# Fitting a nanobody to a DUF3168 protein

How does a binder grip a surface where exposed charges sit beside small polar and greasy side chains? Charges need partners or water, while hydrocarbon is best buried. That is the problem posed by this site on a DUF3168 domain-containing protein from Roseobacteraceae, and the binder is a nanobody (VHH).

Target: MEEALTTLVLGHAPLRDLVGGRVHWLRQPRDAEGFPYVNLTLVSDLHAYHMEGPSGLHRTRVQTDTWAETYGTATSVRRALTDHLSGFRGREGAIRFQGIFVGEARDFNDETTGGERQLFRASVDLDISWNEEV

Starting nanobody: QVQLQESGGGLVQAGGSLRLSCAASGSISSIDIRGWYRQAPGKQRELLASISSGGLEFYADSVKDRFTISRDNAKNTVYLQINSLKPEDTAVYYCNSLIIRGGVADDDYWGQGTQVTVSS

Folding the sequences together gives this model.
């Protein structure tokens, strides 16, 4: 599912124009450079079951974090994410997105990163219903 | 390790149409985003359209009603149909492939470009 979600995010040109290829799972790589960037974090993954066993349906919560050098940039990237993903249904590779729902948005001002840069973090969670298809 | 080859550019009168092709060869990933860009002299390269391996399409507002992107995965080829051409569409047109591996974007791959010239 991770590759499919990354592909879905970067397939939206307004997002790609803002972040380039800077979409990462968990954290930005140590040698990666540039702002803004988006981190994706798996928060939970629930499998649906039916009487014959697992149905293959997943409900996954992913936290998105946009890191930027200005508040306006951080919130602009998050808005582009939510505008693109809210209510999305479709296929990407072997993954069928049954629906993506946008959760609560959160803003942070993190001054603790070395003290040399003031970075802004804009967060929003995604609730994703998905299954694998052949 | 991926090589991209554009074709189909040329000189065309305003109001005309062209079909650009971008064939990919080499080490092909199963998950990618293919795109068409253009760059006019003195301007920055701009994205026109993209299509994911899953068939998700995007179009820039400036070309949304005139350009159509498509892909043929069996031939590893992406097409751009460009209709109702205007002199302002004169540019070098580049194709691009962004490979997705392990949930992250790898480096971009670019073609050498094909010239499209629209005469009035």
């Amino acid at each position: 599912m991770e590759e499919a979600l990354t592909t879905l995010v970067l397939g939206h040109a307004p997002l790609r124009d803002l972040v380039g290829g800077r979409v990462h799972w968990l954290r930005q790589p140590r040698d990666a450079e540039g702002f803004p960037y988006v981190n994706l974090t798996l928060v939970s993954d629930l499998h649906a079951y039916h009487m014959e066993g697992p149905s293959g349906l997943h409900r996954t919560r992913v936290q998105t974090d946009t890191w930027a050098e200005t508040y306006g940039t951080a919130t602009s990237v998050r808005r582009a994410l939510t505008d693109h993903l809210s209510g999305f249904r479709g296929r990407e590779g072997a993954i069928r997105f049954q629906g993506i729902f946008v959760g609560e948005a959160r803003d942070f001002n993190d001054e603790t990163t070395g003290g040399e840069r003031q970075l802004f973090r804009a967060s929003v969670d995604l609730d994703i219903s998905w299954n694998e298809e052949v | 390790q991926v090589q991209l080859q554009e074709s189909g550019g040329g000189l065309v009168q305003a109001g005309g149409s062209l079909r650009l092709s971008c064939a990919a060869s080499g080490s092909i990933s199963s998950i990618d985003i293919r795109g068409w860009y253009r760059q006019a002299p003195g301007k920055q390269r701009e994205l026109l359209a993209s299509i994911s391996s899953g068939g998700l399409e995007f179009y820039a507002d400036s070309v949304k009603d005139r350009f159509t992107i498509s892909r043929d995965n069996a031939k590893n080829t992406v097409y751009l149909q460009i209709n109702s051409l205007k002199p302002e569409d004169t540019a070098v047109y580049y194709c691009n492939s962004l490979i997705i591996r392990g949930g992250v974007a790898d480096d971009d791959y670019w073609g050498q470009g094909t010239q499209v010239t629209v005469s009035s």

All structures and changes in binding described here are predictions, not measurements. Numbering runs sequentially along each chain, without an antibody scheme. Each variant is made from, and compared with, the best design so far, called the template. Edited residues are always the binder's.

## 1. I99P and I100L

Q: What do I99P and I100L do together in CDR3?

A: The variant comes out far ahead in the prediction and becomes the template. L100 keeps isoleucine's packing on target T6 and T7 but leaves E3, while position 99 has no steady contact before or after. Elsewhere, binder S50 and G54 gain hydrogen bonds to the backbone of target G11 and G93, though S53 loses its bond to target E92. Proline may stiffen the loop, but neither edit can be credited alone.

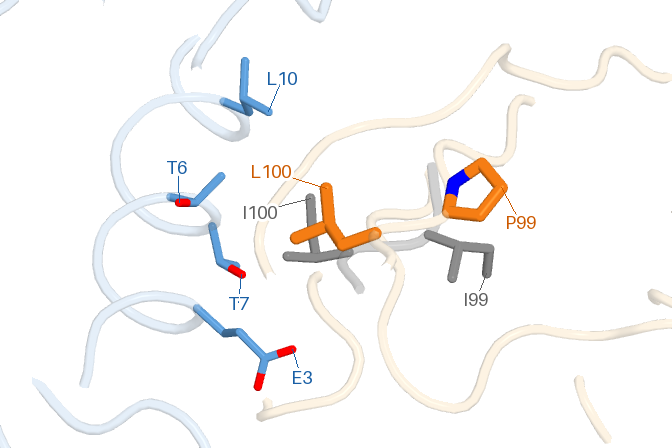
I99P and I100L near target E3, T6, T7 and L10, with old side chains gray, new ones orange and target residues blue. Only one of the repeated predictions is pictured each time, with dashes for its possible hydrogen bonds; the description keeps to bonds found in a majority of the models.

## 2. S53N and A105P

Q: How does S53N in CDR2 fare alongside A105P in CDR3?

A: The calculation strongly disfavors the pair. In the template, S53 grazes target E92 and A105 rests on target G21. The variant has no reliable pose, so the cause is unclear.

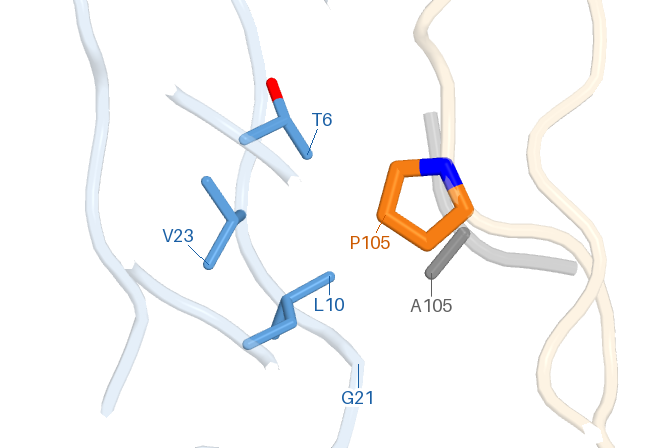
A105P with target T6, L10, G21 and V23.

## 3. I33Y

Q: What follows from I33Y, an aromatic ring in CDR1?

A: It ranks far lower. I33 lies against T7 and L10 on the target helix, whereas tyrosine yields no dependable complex. The ring is probably too bulky.

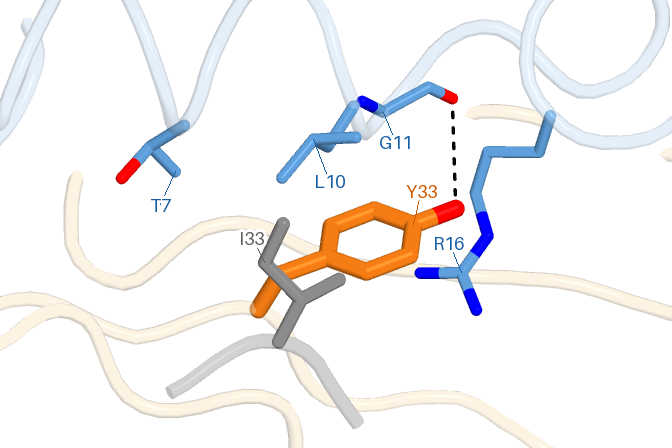
I33Y beside target T7, L10, G11 and R16.

## 4. S52K and G102A

Q: What about S52K in CDR2 with G102A in CDR3?

A: This variant falls far behind in the prediction. S52 hydrogen-bonds to target E92, and G102 brushes target E3. Lysine could in principle pair with the glutamate, but no convincing pose emerges, and the two edits cannot be separated.

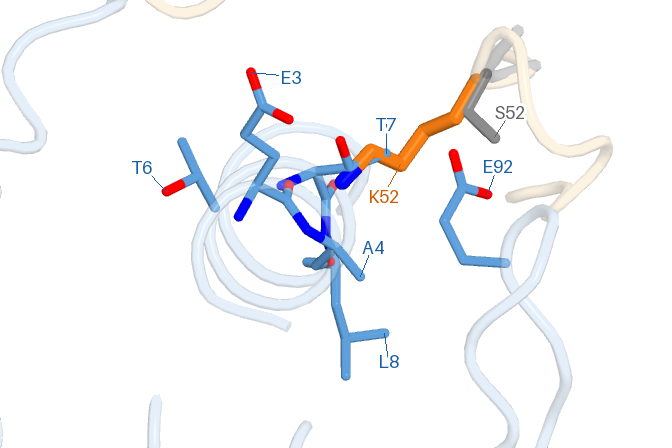
S52K, laid onto the template's pose, with target E3, A4, T6, T7, L8 and E92.

## 5. S52T

Q: How much does the added methyl of S52T matter?

A: The variant ranks much lower. Threonine keeps the hydrogen bond to target E92 and adds packing on it and on T7. However, binder G54 loses its backbone bond to target G93, and binder L56 its bond to E92. Extra bulk seems to push the CDR2 backbone away from its partners.

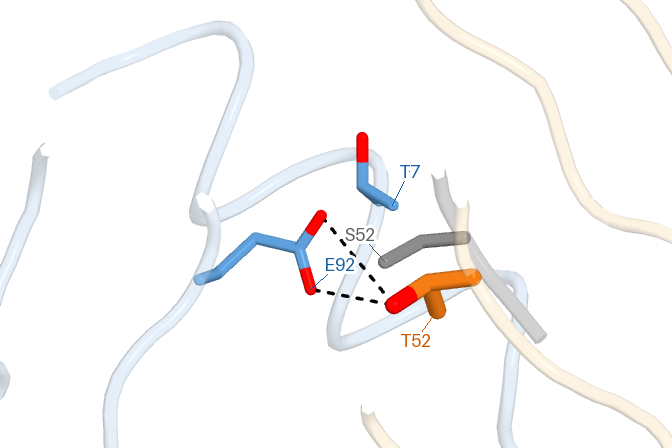
S52T with target T7 and E92.

## 6. L100T

Q: What happens when L100T makes this CDR3 position polar?

A: It is heavily disfavored by the calculation. Threonine stays on target T6 and replaces packing on T7 with a hydrogen bond, but the pose shifts. Binder backbone bonds to target E3, E92 and G93 disappear. A larger nonpolar side chain may seat the nanobody better.

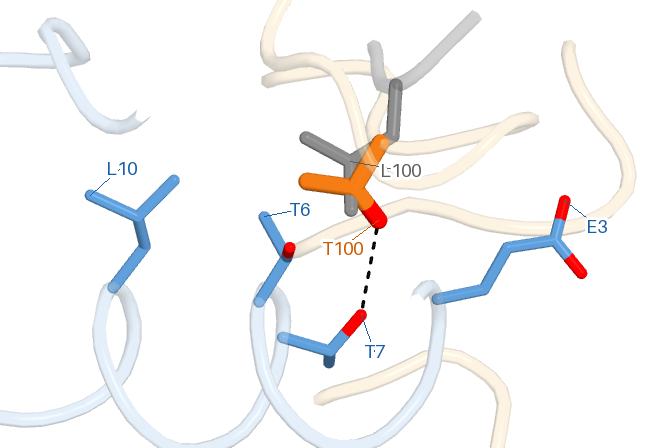
L100T beside target E3, T6, T7 and L10.

## 7. G103D

Q: How does G103D, an acid in CDR3, compare?

A: It comes out far behind in the prediction. G103 bonds through its backbone to target E3 and T6. Aspartate instead lies against target E2, E3 and W25, where the two glutamates probably repel it.

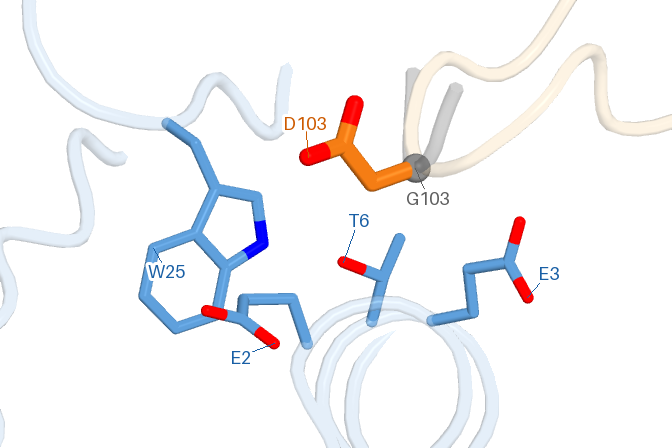
G103D among target E2, E3, T6 and W25.

## 8. I33L

Q: What does moving a methyl branch with I33L do?

A: The prediction is about level, and the template stays. Leucine still covers target T7 and L10 and also reaches G11. Binder S50 loses its bond to G11, and binder L98 and L100 lose some packing on the helix, so gains and losses may cancel.

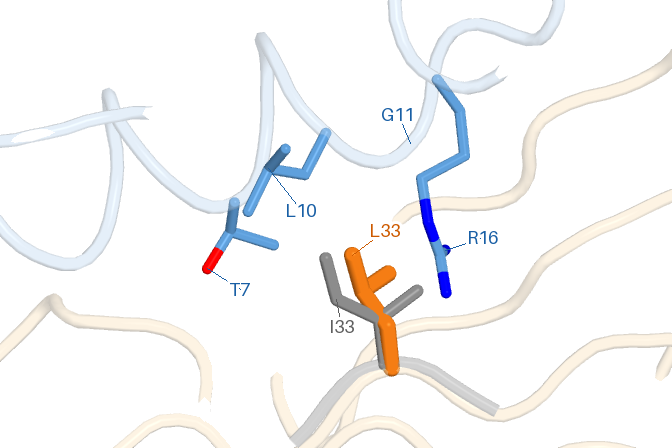
I33L with target T7, L10, G11 and R16.

## 9. F58P

Q: Where does F58P in CDR2 leave the design?

A: It ranks far below the template. F58 spreads across target L8, G11 and H84, while the proline variant cannot be placed with confidence. Proline removes that broad ring and may also distort the binder's backbone.

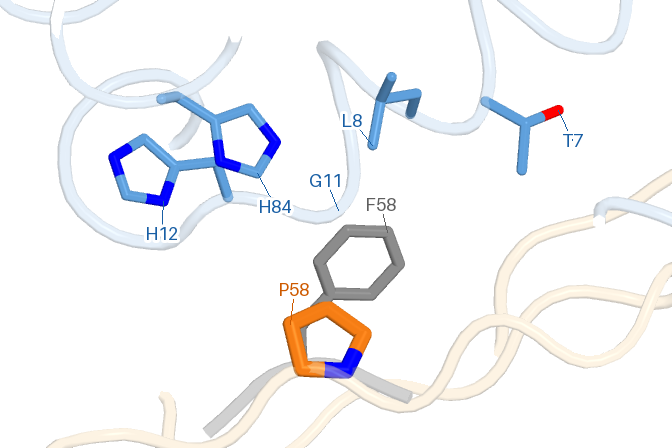
F58P near target T7, L8, G11, H12 and H84.

## 10. S53F

Q: What comes of S53F, a ring in CDR2?

A: The calculation disfavors it. Like serine, phenylalanine only skims target E92. Neighboring binder G54 loses its backbone bonds to target E92 and G93, suggesting that the ring disturbs the turn without finding a surface to cover.

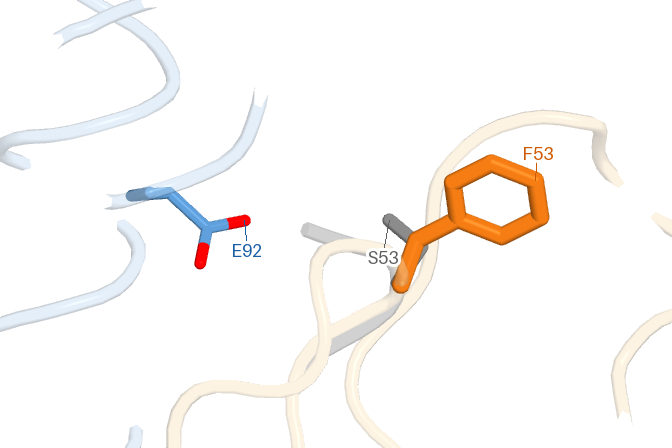
S53F beside target E92.

## 11. F58N and V104S

Q: How do F58N in CDR2 and V104S in CDR3 fare together?

A: The pair ranks lower. V104 hardly reaches target H24, while serine hydrogen-bonds to the backbone of target W25. N58 keeps target G11 but gives up L8 and H84, and binder L56 slips off target R91 and E92. Losing the ring may outweigh the new bond, though neither edit is tested alone.

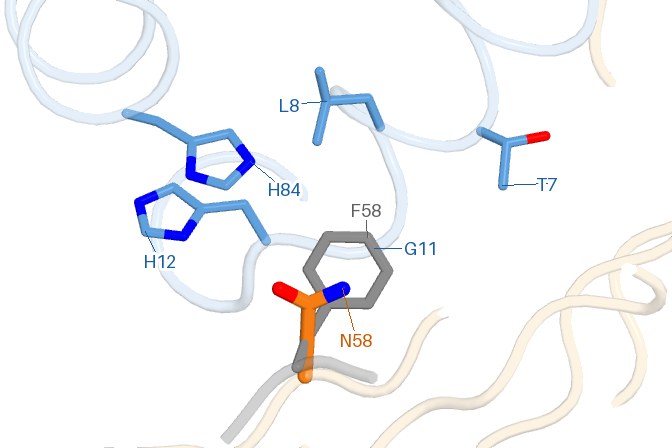
F58N with target T7, L8, G11, H12 and H84.

## 12. V104N

Q: What does the single edit V104N do?

A: It comes out ahead in the prediction and joins the template. Where valine made only glancing contact with target H24, asparagine hydrogen-bonds to the backbone of W25. Giving this target strand a polar partner plausibly outweighs the loss of binder L100's packing on target T7 and binder G103's bond to target E3.

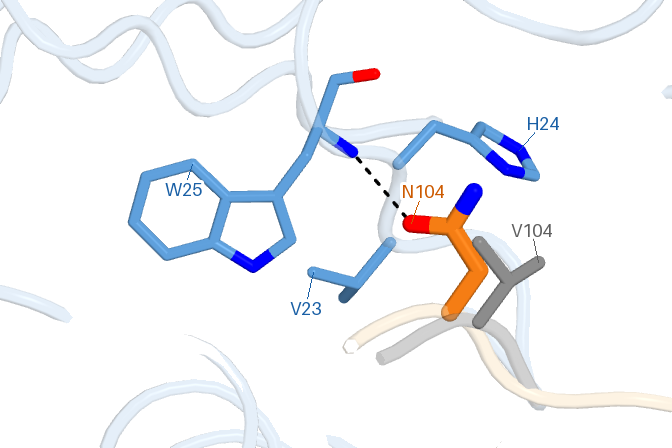
V104N along target V23, H24 and W25.

## 13. S52K and G54L

Q: What if S52K is combined with G54L in CDR2?

A: The variant ranks far lower. In the template, S52 bonds to target E92, and the G54 backbone to both E92 and G93. With two larger side chains no trustworthy pose is found, and either might crowd the turn.

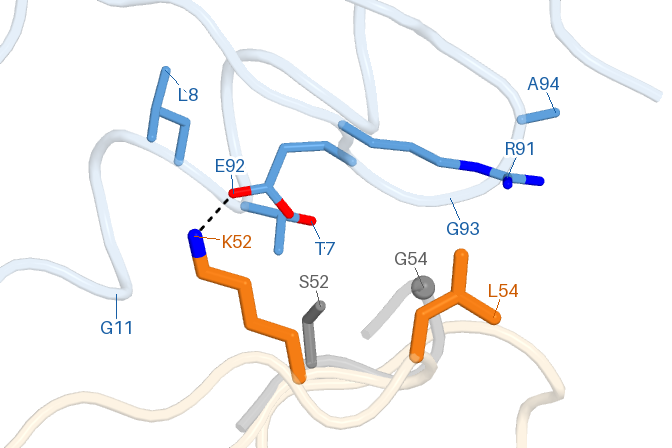
S52K and G54L with target T7, L8, G11, R91, E92, G93 and A94.

## 14. G54N and N96W

Q: How does G54N fare with N96W in CDR3?

A: The calculation puts the pair far behind. The edits replace the glycine facing target E92 and G93 and the amide that hydrogen-bonds to target R16. The resulting pose is too uncertain to show which matters more.

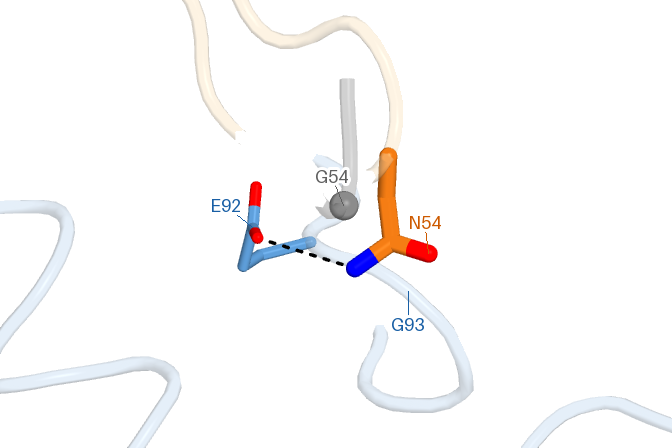
G54N near target E92 and G93.

## 15. S52G

Q: What happens when S52G removes the side chain altogether?

A: The calculation favors it, and it is carried into the template. Serine's bond to target E92 goes, and glycine scarcely meets T7 or E92. Yet the backbones of binder S53 and G55 now bond to E92. Less bulk apparently lets the turn wrap the glutamate, which fits the earlier result with threonine.

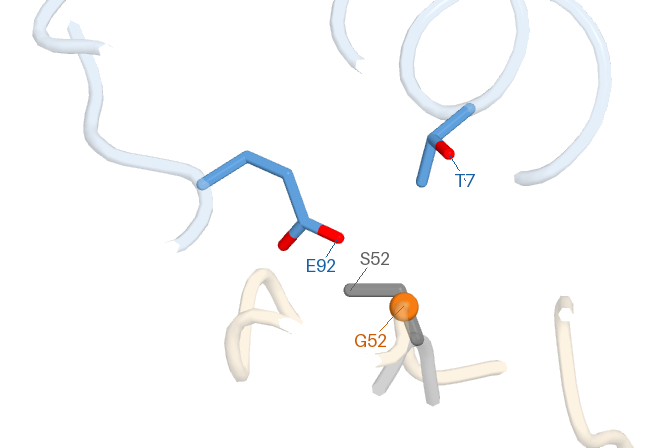
S52G with target T7 and E92.

## 16. L98E and N104M

Q: What is the effect of L98E and N104M in CDR3?

A: Together they rank much lower. L98 packs against target L10 and R16, and N104 touches target H24 while bonding to W25. Glutamate might pair with the arginine but would bring charge against a leucine, and methionine lacks the bonding amide. Without a credible pose, both explanations remain guesses.

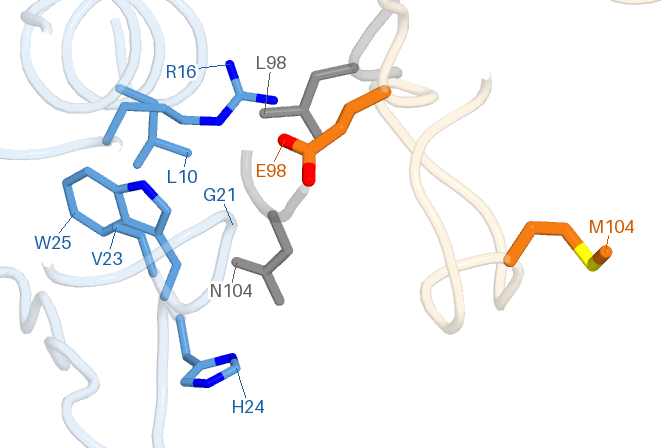
L98E and N104M, laid onto the template's pose, with target L10, R16, G21, V23, H24 and W25.

## 17. G54D

Q: What does G54D do by itself?

A: It finishes far behind in the prediction. G54 offers its backbone to target E92 and G93, but with aspartate the complex is not confidently placed. Charge repulsion may contribute, although a need for glycine's small size or flexibility would also fit the leucine and asparagine variants.

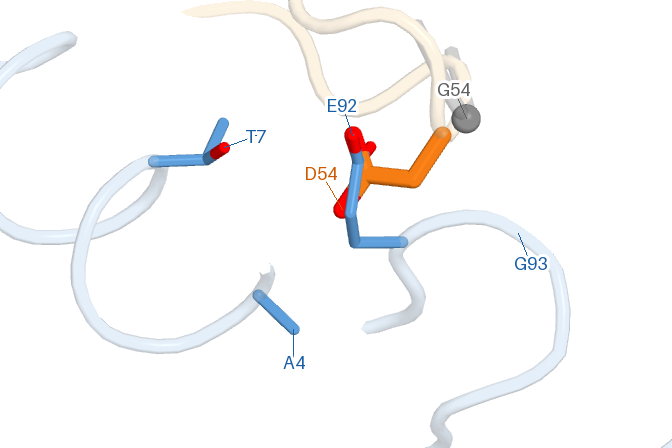
G54D, laid onto the template's pose, with target A4, T7, E92 and G93.

## 18. I33W

Q: How does I33W, with its double ring, compare in CDR1?

A: The calculation strongly disfavors it. Tryptophan hydrogen-bonds to the backbone of target T7 and packs against T7 and G11, but leaves L10. Binder F58 also loses contact with T7. As with tyrosine, the space appears better suited to a leucine-sized side chain.

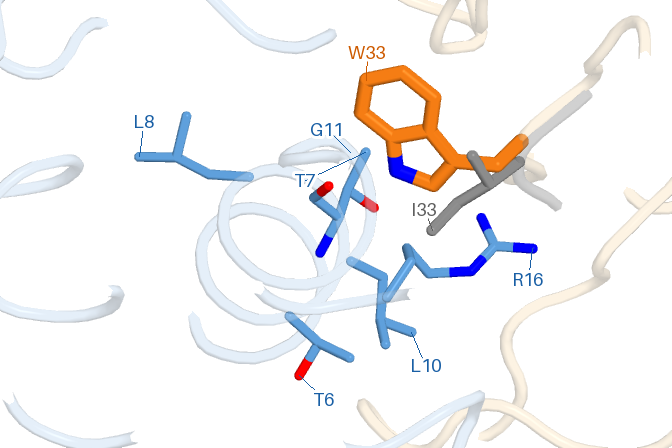
I33W beside target T6, T7, L8, L10, G11 and R16.

## What this target wants

The best design is variant 15, carrying S52G, I99P, I100L and V104N. It ranks far above the start, with a confidently predicted interface.

Final nanobody: QVQLQESGGGLVQAGGSLRLSCAASGSISSIDIRGWYRQAPGKQRELLASIGSGGLEFYADSVKDRFTISRDNAKNTVYLQINSLKPEDTAVYYCNSLPLRGGNADDDYWGQGTQVTVSS

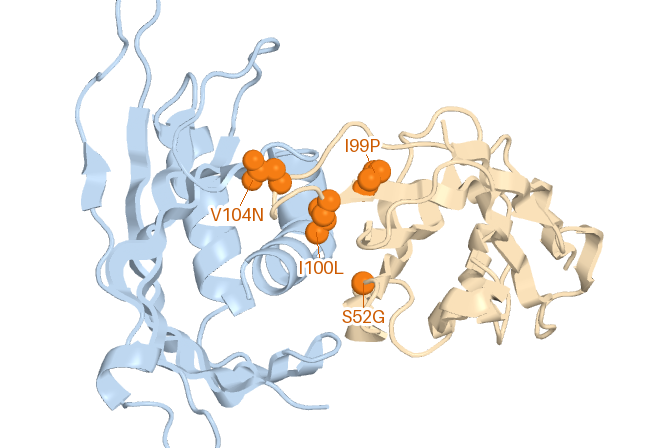
The final complex, with the target pale blue, the binder pale orange and side chains that differ from the start as orange spheres.

The predictions favor nonpolar cover along the target helix from E3 to G11: isoleucine or leucine at binder position 33, phenylalanine at 58, and leucines at 98 and 100, the last alongside P99. At target E92 and G93 they favor a compact CDR2 turn that bonds through its backbone, with glycine at binder positions 52 and 54.

Polar side chains suit specific partners. Binder N104 bonds to the backbone of target W25, while binder N96 and D108 meet target R16 through a hydrogen bond and a salt bridge, though neither of those two is edited alone.

The calculation disfavors aromatic rings at binder positions 33 and 53, added bulk at 52, proline at 58, threonine at 100, and acids at 54 or 103 near the target's glutamates. A new hydrogen bond seems to help only when the surrounding fit largely survives.